# Mutations in a minibinder against a gamma carbonic anhydrase family protein

The target is a bacterial gamma carbonic anhydrase family protein.

Target sequence: MIIKSYKGKTPNIKDAAFIADNAVIIGDVTLKKGSSVWYGAVLRADDEKIIVGENSNIQDNCTVHCSPGYPAVIGNNVTVGHNALIHGCAIGNNCLIGMQATVMNGAKLGNNCLVGAGALVTENKAFDDNTLLMGVPAKAKATLDDNAAAQIAKNAQHYCEKAAEYKKEQAKPPAPKQI

Starting binder sequence: SDDDFDVDEQKEQIEYIAENADDELLVELAKMLLDVADAGDDDLLEFLINAIKQIFANDDEEEAIRDALGLVQAFQN

In silico complex, binder last:
């Protein structure tokens, strides 16, 4: 993993459950208890802070970045799917950000929201709790019920279990090369 | 979330779509839903079916199919 300070700000990663060997974490980043950062993910907090809430997972090749005046704040039990871009926005608790989705500066998602794969949440848009967001540009398509919130929570928990497994595997010596 | 959700009945309907629809994306959606059904995740399948019904009720068919694919794909992580 590449952990770098920027302008006197050092990532606070001690409470993370798992950080992949090729993750890049720069500047004013806080990884809260049980959080995980997966292979090829880049978290760069050079203009504002990045916060990743408890038990949240930042999956493979995600980018989390910020702009001046736009911190990136990710709540608890959030899944950020493969290749997603989280840029200077606020995401509530128990959200699922679908793979390859983009969430832009100043966007605000409530709790229990689901962003579909490949969706684009445009700048400064705000959405209430329990909202299904789909498309380019993303629009509210449905209100999510308790079963939906439970499915999102199960996904985040599954990644907590995987984080524990991958932490153990990553701590092992490399296997001997075969001829 | 209804006690009346019948996985076998839904699976049969989805199989019919996979075998008979002429829209390539609708066929792909049906195949993805069959994977969820075959994994035995009945609560996830129920959620997806109910959300997809709402999507189709409120959008034209082409947009609804693409949105439904994005919804199901969000859980393939």
């Amino acid at each position: 993993m590449i952990i770098k300070s920027y302008k006197g700000k050092t990532p606070n990663i001690k409470d993370a459950a798992f950080i992949a060997d090729n993750a890049v974490i720069i500047g004013d980043v806080t990884l809260k208890k049980g959080s995980s950062v997966w292979y090829g993910a880049v978290l760069r907090a050079d203009d504002e802070k990045i916060i990743v809430g408890e038990n949240s997972n930042i999956q493979d090749n995600c980018t989390v970045h910020c702009s001046p005046g736009y911190p990136a704040v990710i709540g608890n039990n959030v899944t950020v799917g493969h290749n997603a871009l989280i840029h200077g926005c606020a995401i509530g608790n128990n959200c699922l950000i679908g793979m390859q989705a983009t969430v832009m500066n100043g966007a605000k998602l409530g709790n229990n929201c689901l962003v579909g794969a490949g969706a684009l949440v445009t700048e400064n848009k705000a959405f209430d709790d329990n909202t299904l967001l789909m498309g380019v540009p993303a629009k509210a398509k449905a209100t999510l019920d308790d079963n939906a919130a439970a499915q999102i929570a199960k996904n985040a928990q599954h990644y907590c279990e995987k984080a524990a497994e991958y932490k153990k595997e990553q701590a092992k010596p490399p296997a001997p090369k075969q001829i | 979330s209804d006690d009346d959700f019948d996985v076998d009945e839904q699976k049969e309907q989805i199989e019919y779509i996979a075998e008979n629809a002429d829209d390539e994306l609708l066929v792909e959606l049906a195949k993805m839903l069959l994977d969820v059904a075959d994994a035995g995740d009945d609560d996830l399948l129920e959620f997806l079916i109910n959300a997809i019904k709402q999507i189709f009720a409120n959008d034209d068919e082409e947009e609804a199919i693409r949105d439904a694919l994005g919804l199901v794909q969000a859980f393939q992580n």

All structures and binding effects described here are computed predictions, and none has been measured.

Variant 1. The starting design, which is the first baseline, receives Phe47 to Lys and Asp67 to Gln. Phe47, in binder helix 3, rests against the target's Leu114, Leu144, Ala148 and Gln151. Asp67, in helix 4, touches target Met134 and forms a salt bridge with Lys141. Predicted binding is far weaker, and the baseline stands. The variant has no reliable bound pose. Placing a charge against a largely nonpolar patch and removing a salt bridge could each be responsible.

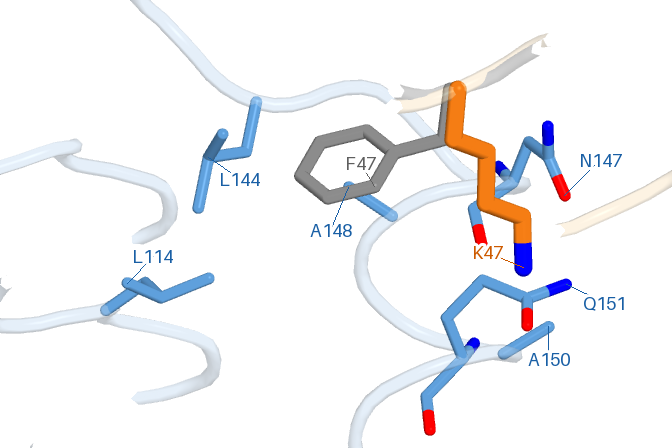
Phe47 to Lys, overlaid on the earlier pose near target Leu114, Leu144, Ala148 and Gln151, with the old side chain gray, the new one orange and target residues blue. Only one of the repeated predictions is pictured each time, with dashes for its possible hydrogen bonds; the text goes by what most predictions agree on, which may be fewer bonds.

Variant 2. Ser1 to Tyr is paired with Asn77 to Thr, at opposite ends of the binder. Ser1 has no lasting target contact, whereas Asn77 hydrogen-bonds to target Gln59 and Asn155 and, through its backbone, to Tyr159. The variant ranks worse and is dropped. Tyr1 stays free of the target. Thr77 touches Gln59 and Thr79 but loses the Gln59 hydrogen bond, and binder Gln73 leaves target Met99 and Ala117. The shorter threonine probably cannot bridge the polar groups that asparagine reaches.

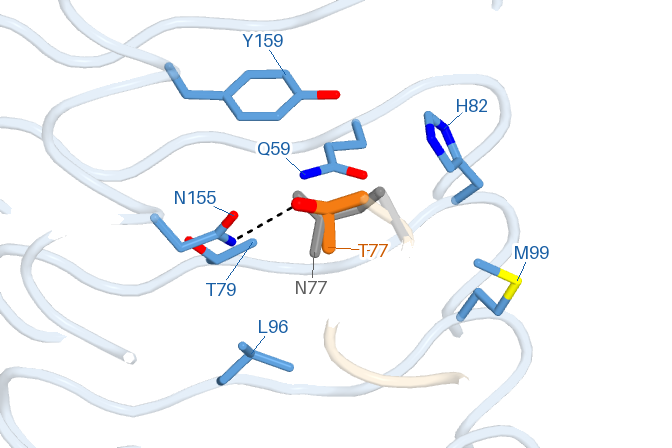
Asn77 to Thr, with target Gln59, Thr79, Asn155 and Tyr159.

Variant 3. The mutations are Asp59 to Ser, in the loop after helix 3, and Gly70 to Asn, in helix 4. Asp59 forms a salt bridge with target Lys141, and Gly70 makes a backbone-to-backbone hydrogen bond with target Ala117. Together they are predicted to improve binding, and both enter the baseline. Ser59 hydrogen-bonds to Lys141, while binder Asn58 gains a bond to that lysine's backbone. Asn70 keeps the Ala117 bond and adds side-chain packing there. Either mutation may supply the gain, and a neutral partner for Lys141 evidently suffices at position 59.

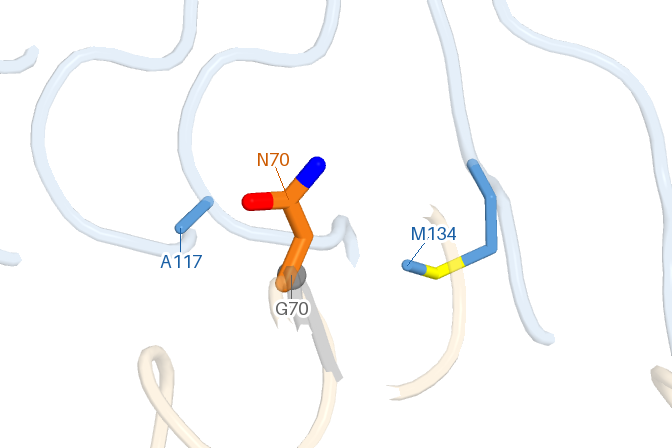
Gly70 to Asn, with target Ala117 and Met134.

Variant 4. Glu46 to Arg in helix 3 accompanies Ala74 to Phe in helix 4. Glu46 only grazes target Asn147, and Ala74 lightly contacts target Leu96, Gly98, Leu114, Val115 and Ala117. Predicted binding is essentially unchanged, so neither is kept. Arg46 remains peripheral. Phe74 settles against Leu96, Gly98, Leu114, Gly116 and Ala117, but binder Asn70 loses its Ala117 hydrogen bond and Gln73 loses its packing. The ring may gain about as much as it displaces.

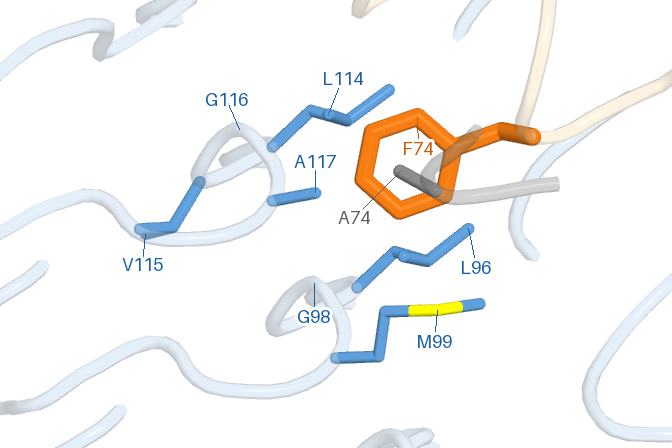
Ala74 to Phe, with target Leu96, Gly98, Leu114, Gly116 and Ala117.

Variant 5. Asn70 to Phe is combined with Asn77 to Gln. Asn70 holds target Ala117, and Asn77 bonds to target Gln59, Asn155, His82 and Tyr159. The result is a poorer predicted binder and is set aside. Phe70 touches Ala117 without the backbone hydrogen bond. Gln77 bonds to the backbone of target Ile97 and Met99, keeping Tyr159 but giving up its other original bonds. The new contacts apparently fail to repay the losses at the two sites.

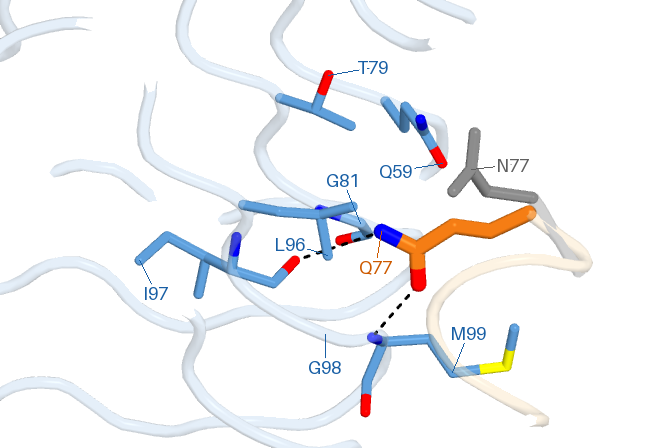
Asn77 to Gln, with target Gln59, Gly81, Ile97, Gly98 and Met99.

Variant 6. This variant carries Asp41 to Ala, Glu63 to Tyr and Phe75 to His. Asp41, in a loop, pairs with target Lys154. In helix 4, Glu63 pairs with target Lys141, and Phe75 lies against target Leu96, Leu114 and Gln151. The design is predicted to bind far worse and is discarded. No dependable pose emerges. Lost charge pairing and a more polar ring beside the leucines are both plausible causes.

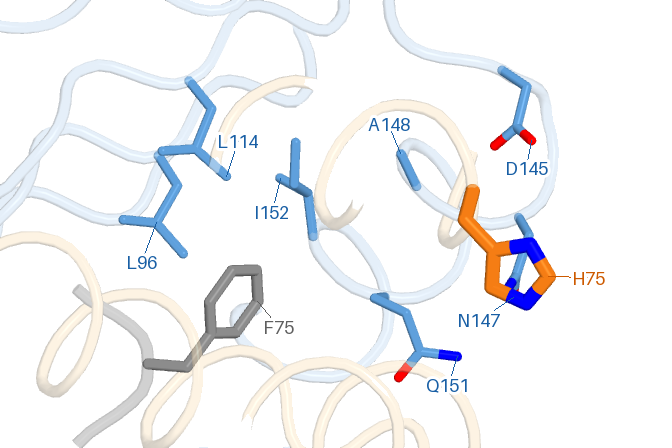
Phe75 to His, overlaid on the earlier pose near target Leu96, Leu114 and Gln151.

Variant 7. Gln54 to Leu and Asp67 to Ser are made together. Gln54, in helix 3, touches target Ala142 and hydrogen-bonds to the backbone of Thr143, while Asp67 engages target Met134 and Lys141. The variant ranks far worse, leaving the baseline in place. Leu54 has no stable contact, and Ser67 merely brushes Met134. Binder Ser59 also loses Lys141, and Gln73 loses its packing. Leucine's side chain cannot hydrogen-bond and serine is short and uncharged, so the hold on this target strand probably loosens at both positions.

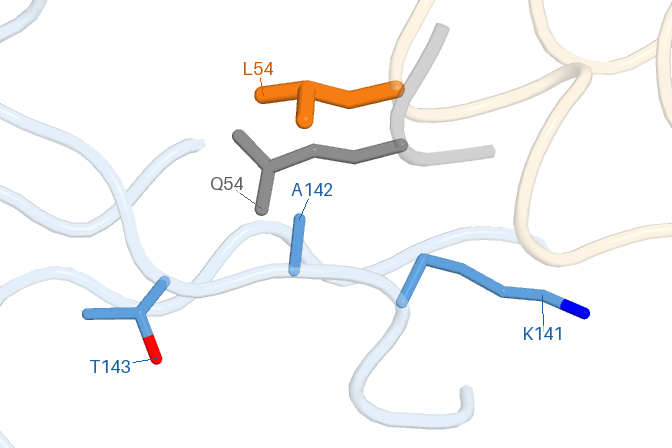
Gln54 to Leu, with target Lys141, Ala142 and Thr143.

Variant 8. Asp43 to Asn, in helix 3, comes with Asn77 to Tyr. Asp43 bonds through its backbone to target Asn147, and Asn77 sits in its polar site by target Gln59 and Asn155. Predicted binding is weaker, and the mutations are not retained. Asn43 preserves the backbone bond. Tyr77 leans on target Met99 and keeps only the Tyr159 bond. As with threonine and glutamine, a poorer match to the polar site is the likely cost.

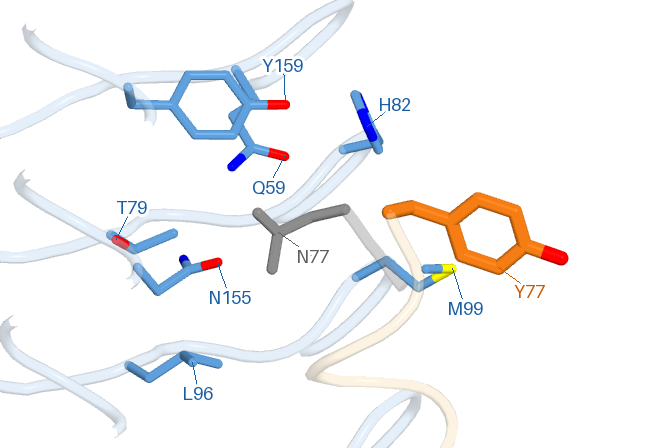
Asn77 to Tyr, with target Gln59, Met99, Asn155 and Tyr159.

Variant 9. Asp43 to Gln is tested with Asp67 to Val, again altering the residues that meet target Asn147 and the Met134 and Lys141 pair. The combination is predicted to impair binding and is dropped. Gln43 keeps the backbone bond, and Val67 touches Met134 but cannot form a salt bridge. The pose shifts: binder Ile55 moves from target Leu132 to Met134, and Ser59 and Glu63 release Lys141, although Asn58 gains contact with it. With variants 1 and 7, this suggests that Asp67 helps organize the contacts around Lys141.

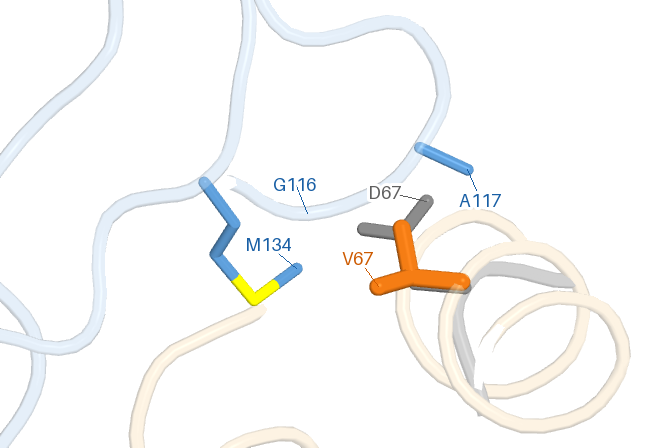
Asp67 to Val, with the earlier binder overlaid on the new pose near target Gly116, Ala117 and Met134.

Variant 10. The mutations are Phe47 to Trp and Phe75 to Leu. Both phenylalanines contact target Leu114 and Gln151, with Phe47 also on Ala148 and Phe75 on Leu96. The variant is a poorer predicted binder, so the baseline holds. Trp47 packs against Leu114, Leu144, Asn147 and Ala148, whereas Leu75 scarcely reaches Leu96 and Leu114. An underfilled site at position 75 is a reasonable explanation, though tryptophan's bulk may contribute.

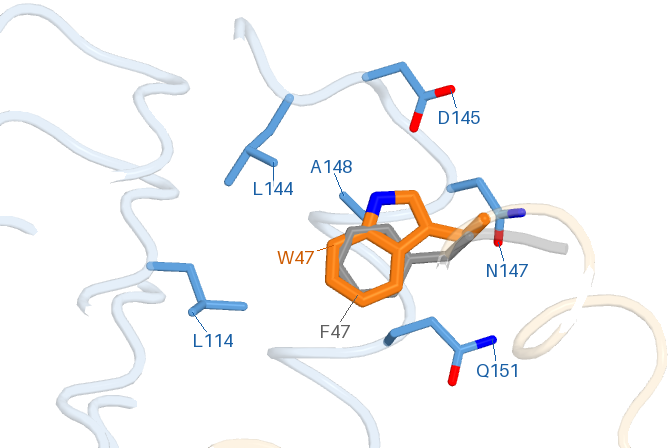
Phe47 to Trp, with target Leu114, Leu144, Asn147 and Ala148.

Variant 11. Asp41 to Gln is paired with Gln73 to Arg, in helix 4. Asp41 forms a salt bridge with target Lys154, and Gln73 rests on target Met99 and Ala117. Predicted binding is stronger, and this becomes the baseline. Gln41 has no persistent contact, and Arg73 only skims Met99 and Ala117. The contacts do not explain the gain, but they suggest that neither original interaction is essential.

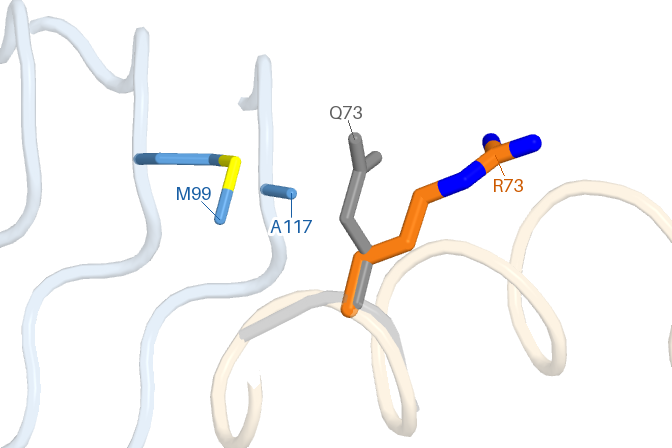
Gln73 to Arg, with target Met99 and Ala117.

Variant 12. Helix 3 receives Asp43 to Gly, Phe47 to Leu and Asn58 to Lys. Asp43 bonds to target Asn147, Phe47 contacts target Leu114, Ala148 and Gln151, and Asn58 bonds to the backbone of target Lys141. The design is predicted to bind better, and all three are carried forward. Gly43 retains the backbone bond, Leu47 touches Ala148 and Gln151, and Lys58 lies against Lys141. Binder Leu44 trades packing on Gln151 for a backbone hydrogen bond to it, while Phe75 loses that contact and Glu46 comes near the like-charged target Asp145. Smaller side chains may let helix 3 seat differently against the target helix, but no single mutation can be credited.

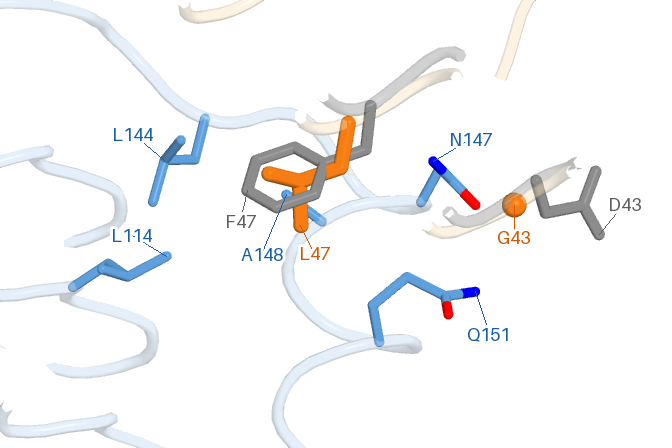
Phe47 to Leu and Asp43 to Gly, with target Leu114, Asn147, Ala148 and Gln151.

Variant 13. Ile14 to Val in helix 1 and Lys31 to Gln in helix 2 join Asn50 to Lys in helix 3. Only Asn50 touches the target, lightly, at Asp145. The variant ranks about level with the baseline and is not adopted. Val14 and Gln31 make no lasting contact, Lys50 forms a salt bridge with Asp145, and binder Leu71 gains target Leu132. A charge pair at the interface edge may add little because water competes for both partners.

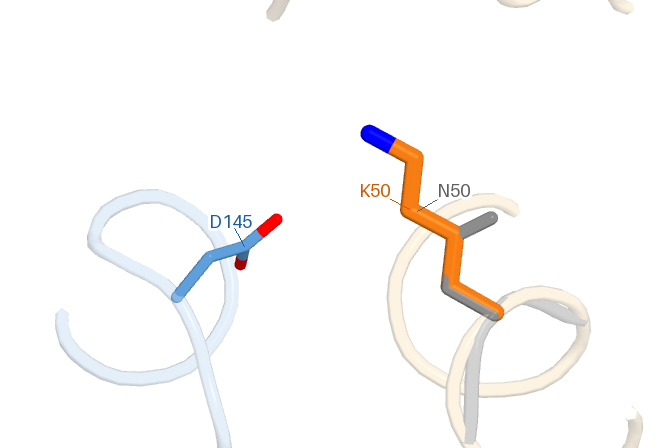
Asn50 to Lys, with target Asp145.

Variant 14. Asp4 to Asn, in the N-terminal loop, is combined with Ile14 to Val. Neither original residue has a steady target contact. Predicted binding hardly changes, and the baseline remains. The replacements also stay off the target, which probably explains the result.

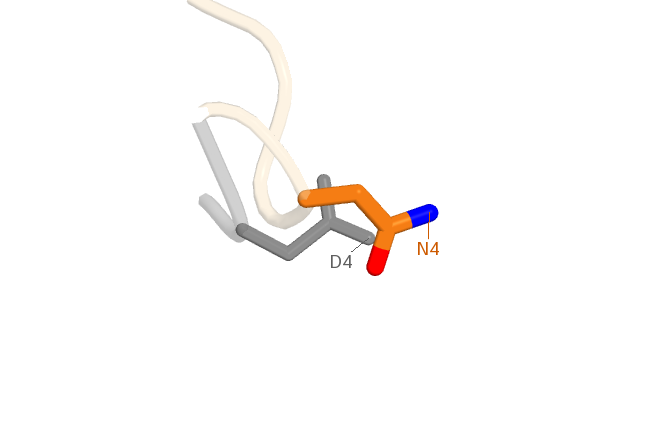
Asp4 to Asn, with no target residue close enough to draw.

Variant 15. Glu12 to Ala in helix 1 accompanies Asp60 to Gly in the loop before helix 4. Neither acid engages the target consistently. The variant is a comparable predicted binder and is not kept. No contact forms at either position, so these charges appear dispensable.

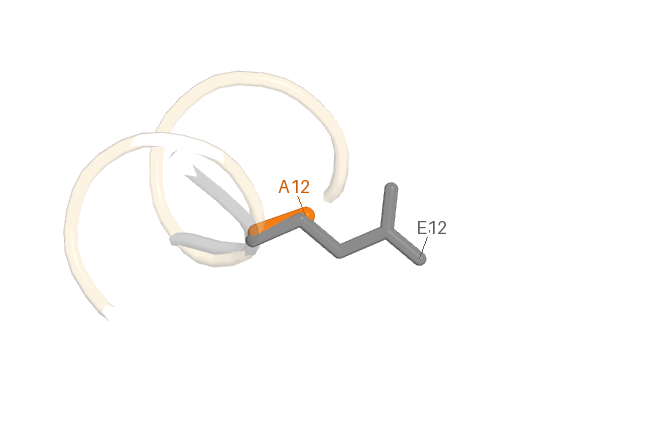
Glu12 to Ala, with no target residue near enough to show.

The best design is variant 12, which ranks far better than the start and has a confidently predicted interface. It carries Asp41 to Gln, Asp43 to Gly, Phe47 to Leu, Asn58 to Lys, Asp59 to Ser, Gly70 to Asn and Gln73 to Arg.

Final binder sequence: SDDDFDVDEQKEQIEYIAENADDELLVELAKMLLDVADAGQDGLLELLINAIKQIFAKSDEEEAIRDALNLVRAFQN

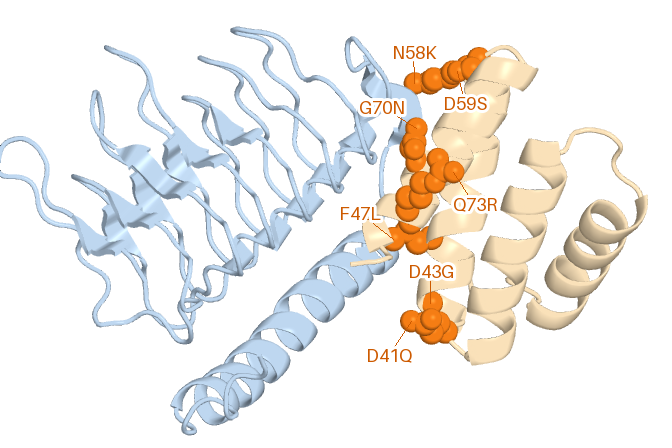
The final complex, with the target pale blue, the binder pale orange and side chains that differ from the start as orange spheres.

The predictions favor a binder that meets this target with helices 3 and 4 and its C-terminus, although most preferences are inferred from combined mutations. Nonpolar binder residues cover the target's hydrophobic strands: Phe75 on Leu96 and Leu114, Leu71 on Leu114 and Met134, and Ile55 on Leu132. Against target Ala148 and Gln151, position 47 suits a moderate hydrophobe such as leucine, and nearby Gly43 and Leu44 bond through their backbones.

The favored polar anchors are binder Asp67 and Glu63, supported by Ser59, around target Lys141; Gln54 at the backbone of target Thr143; Asn70 at target Ala117; and Asn77 between target Gln59 and Asn155. The predictions argue against neutralizing Asp67, replacing Asn77 or Gln54, putting a smaller or more polar residue at 75, and placing lysine or tryptophan at 47. Extra bulk at 74, a salt bridge at 50 and the tested changes away from the interface bring no clear predicted benefit.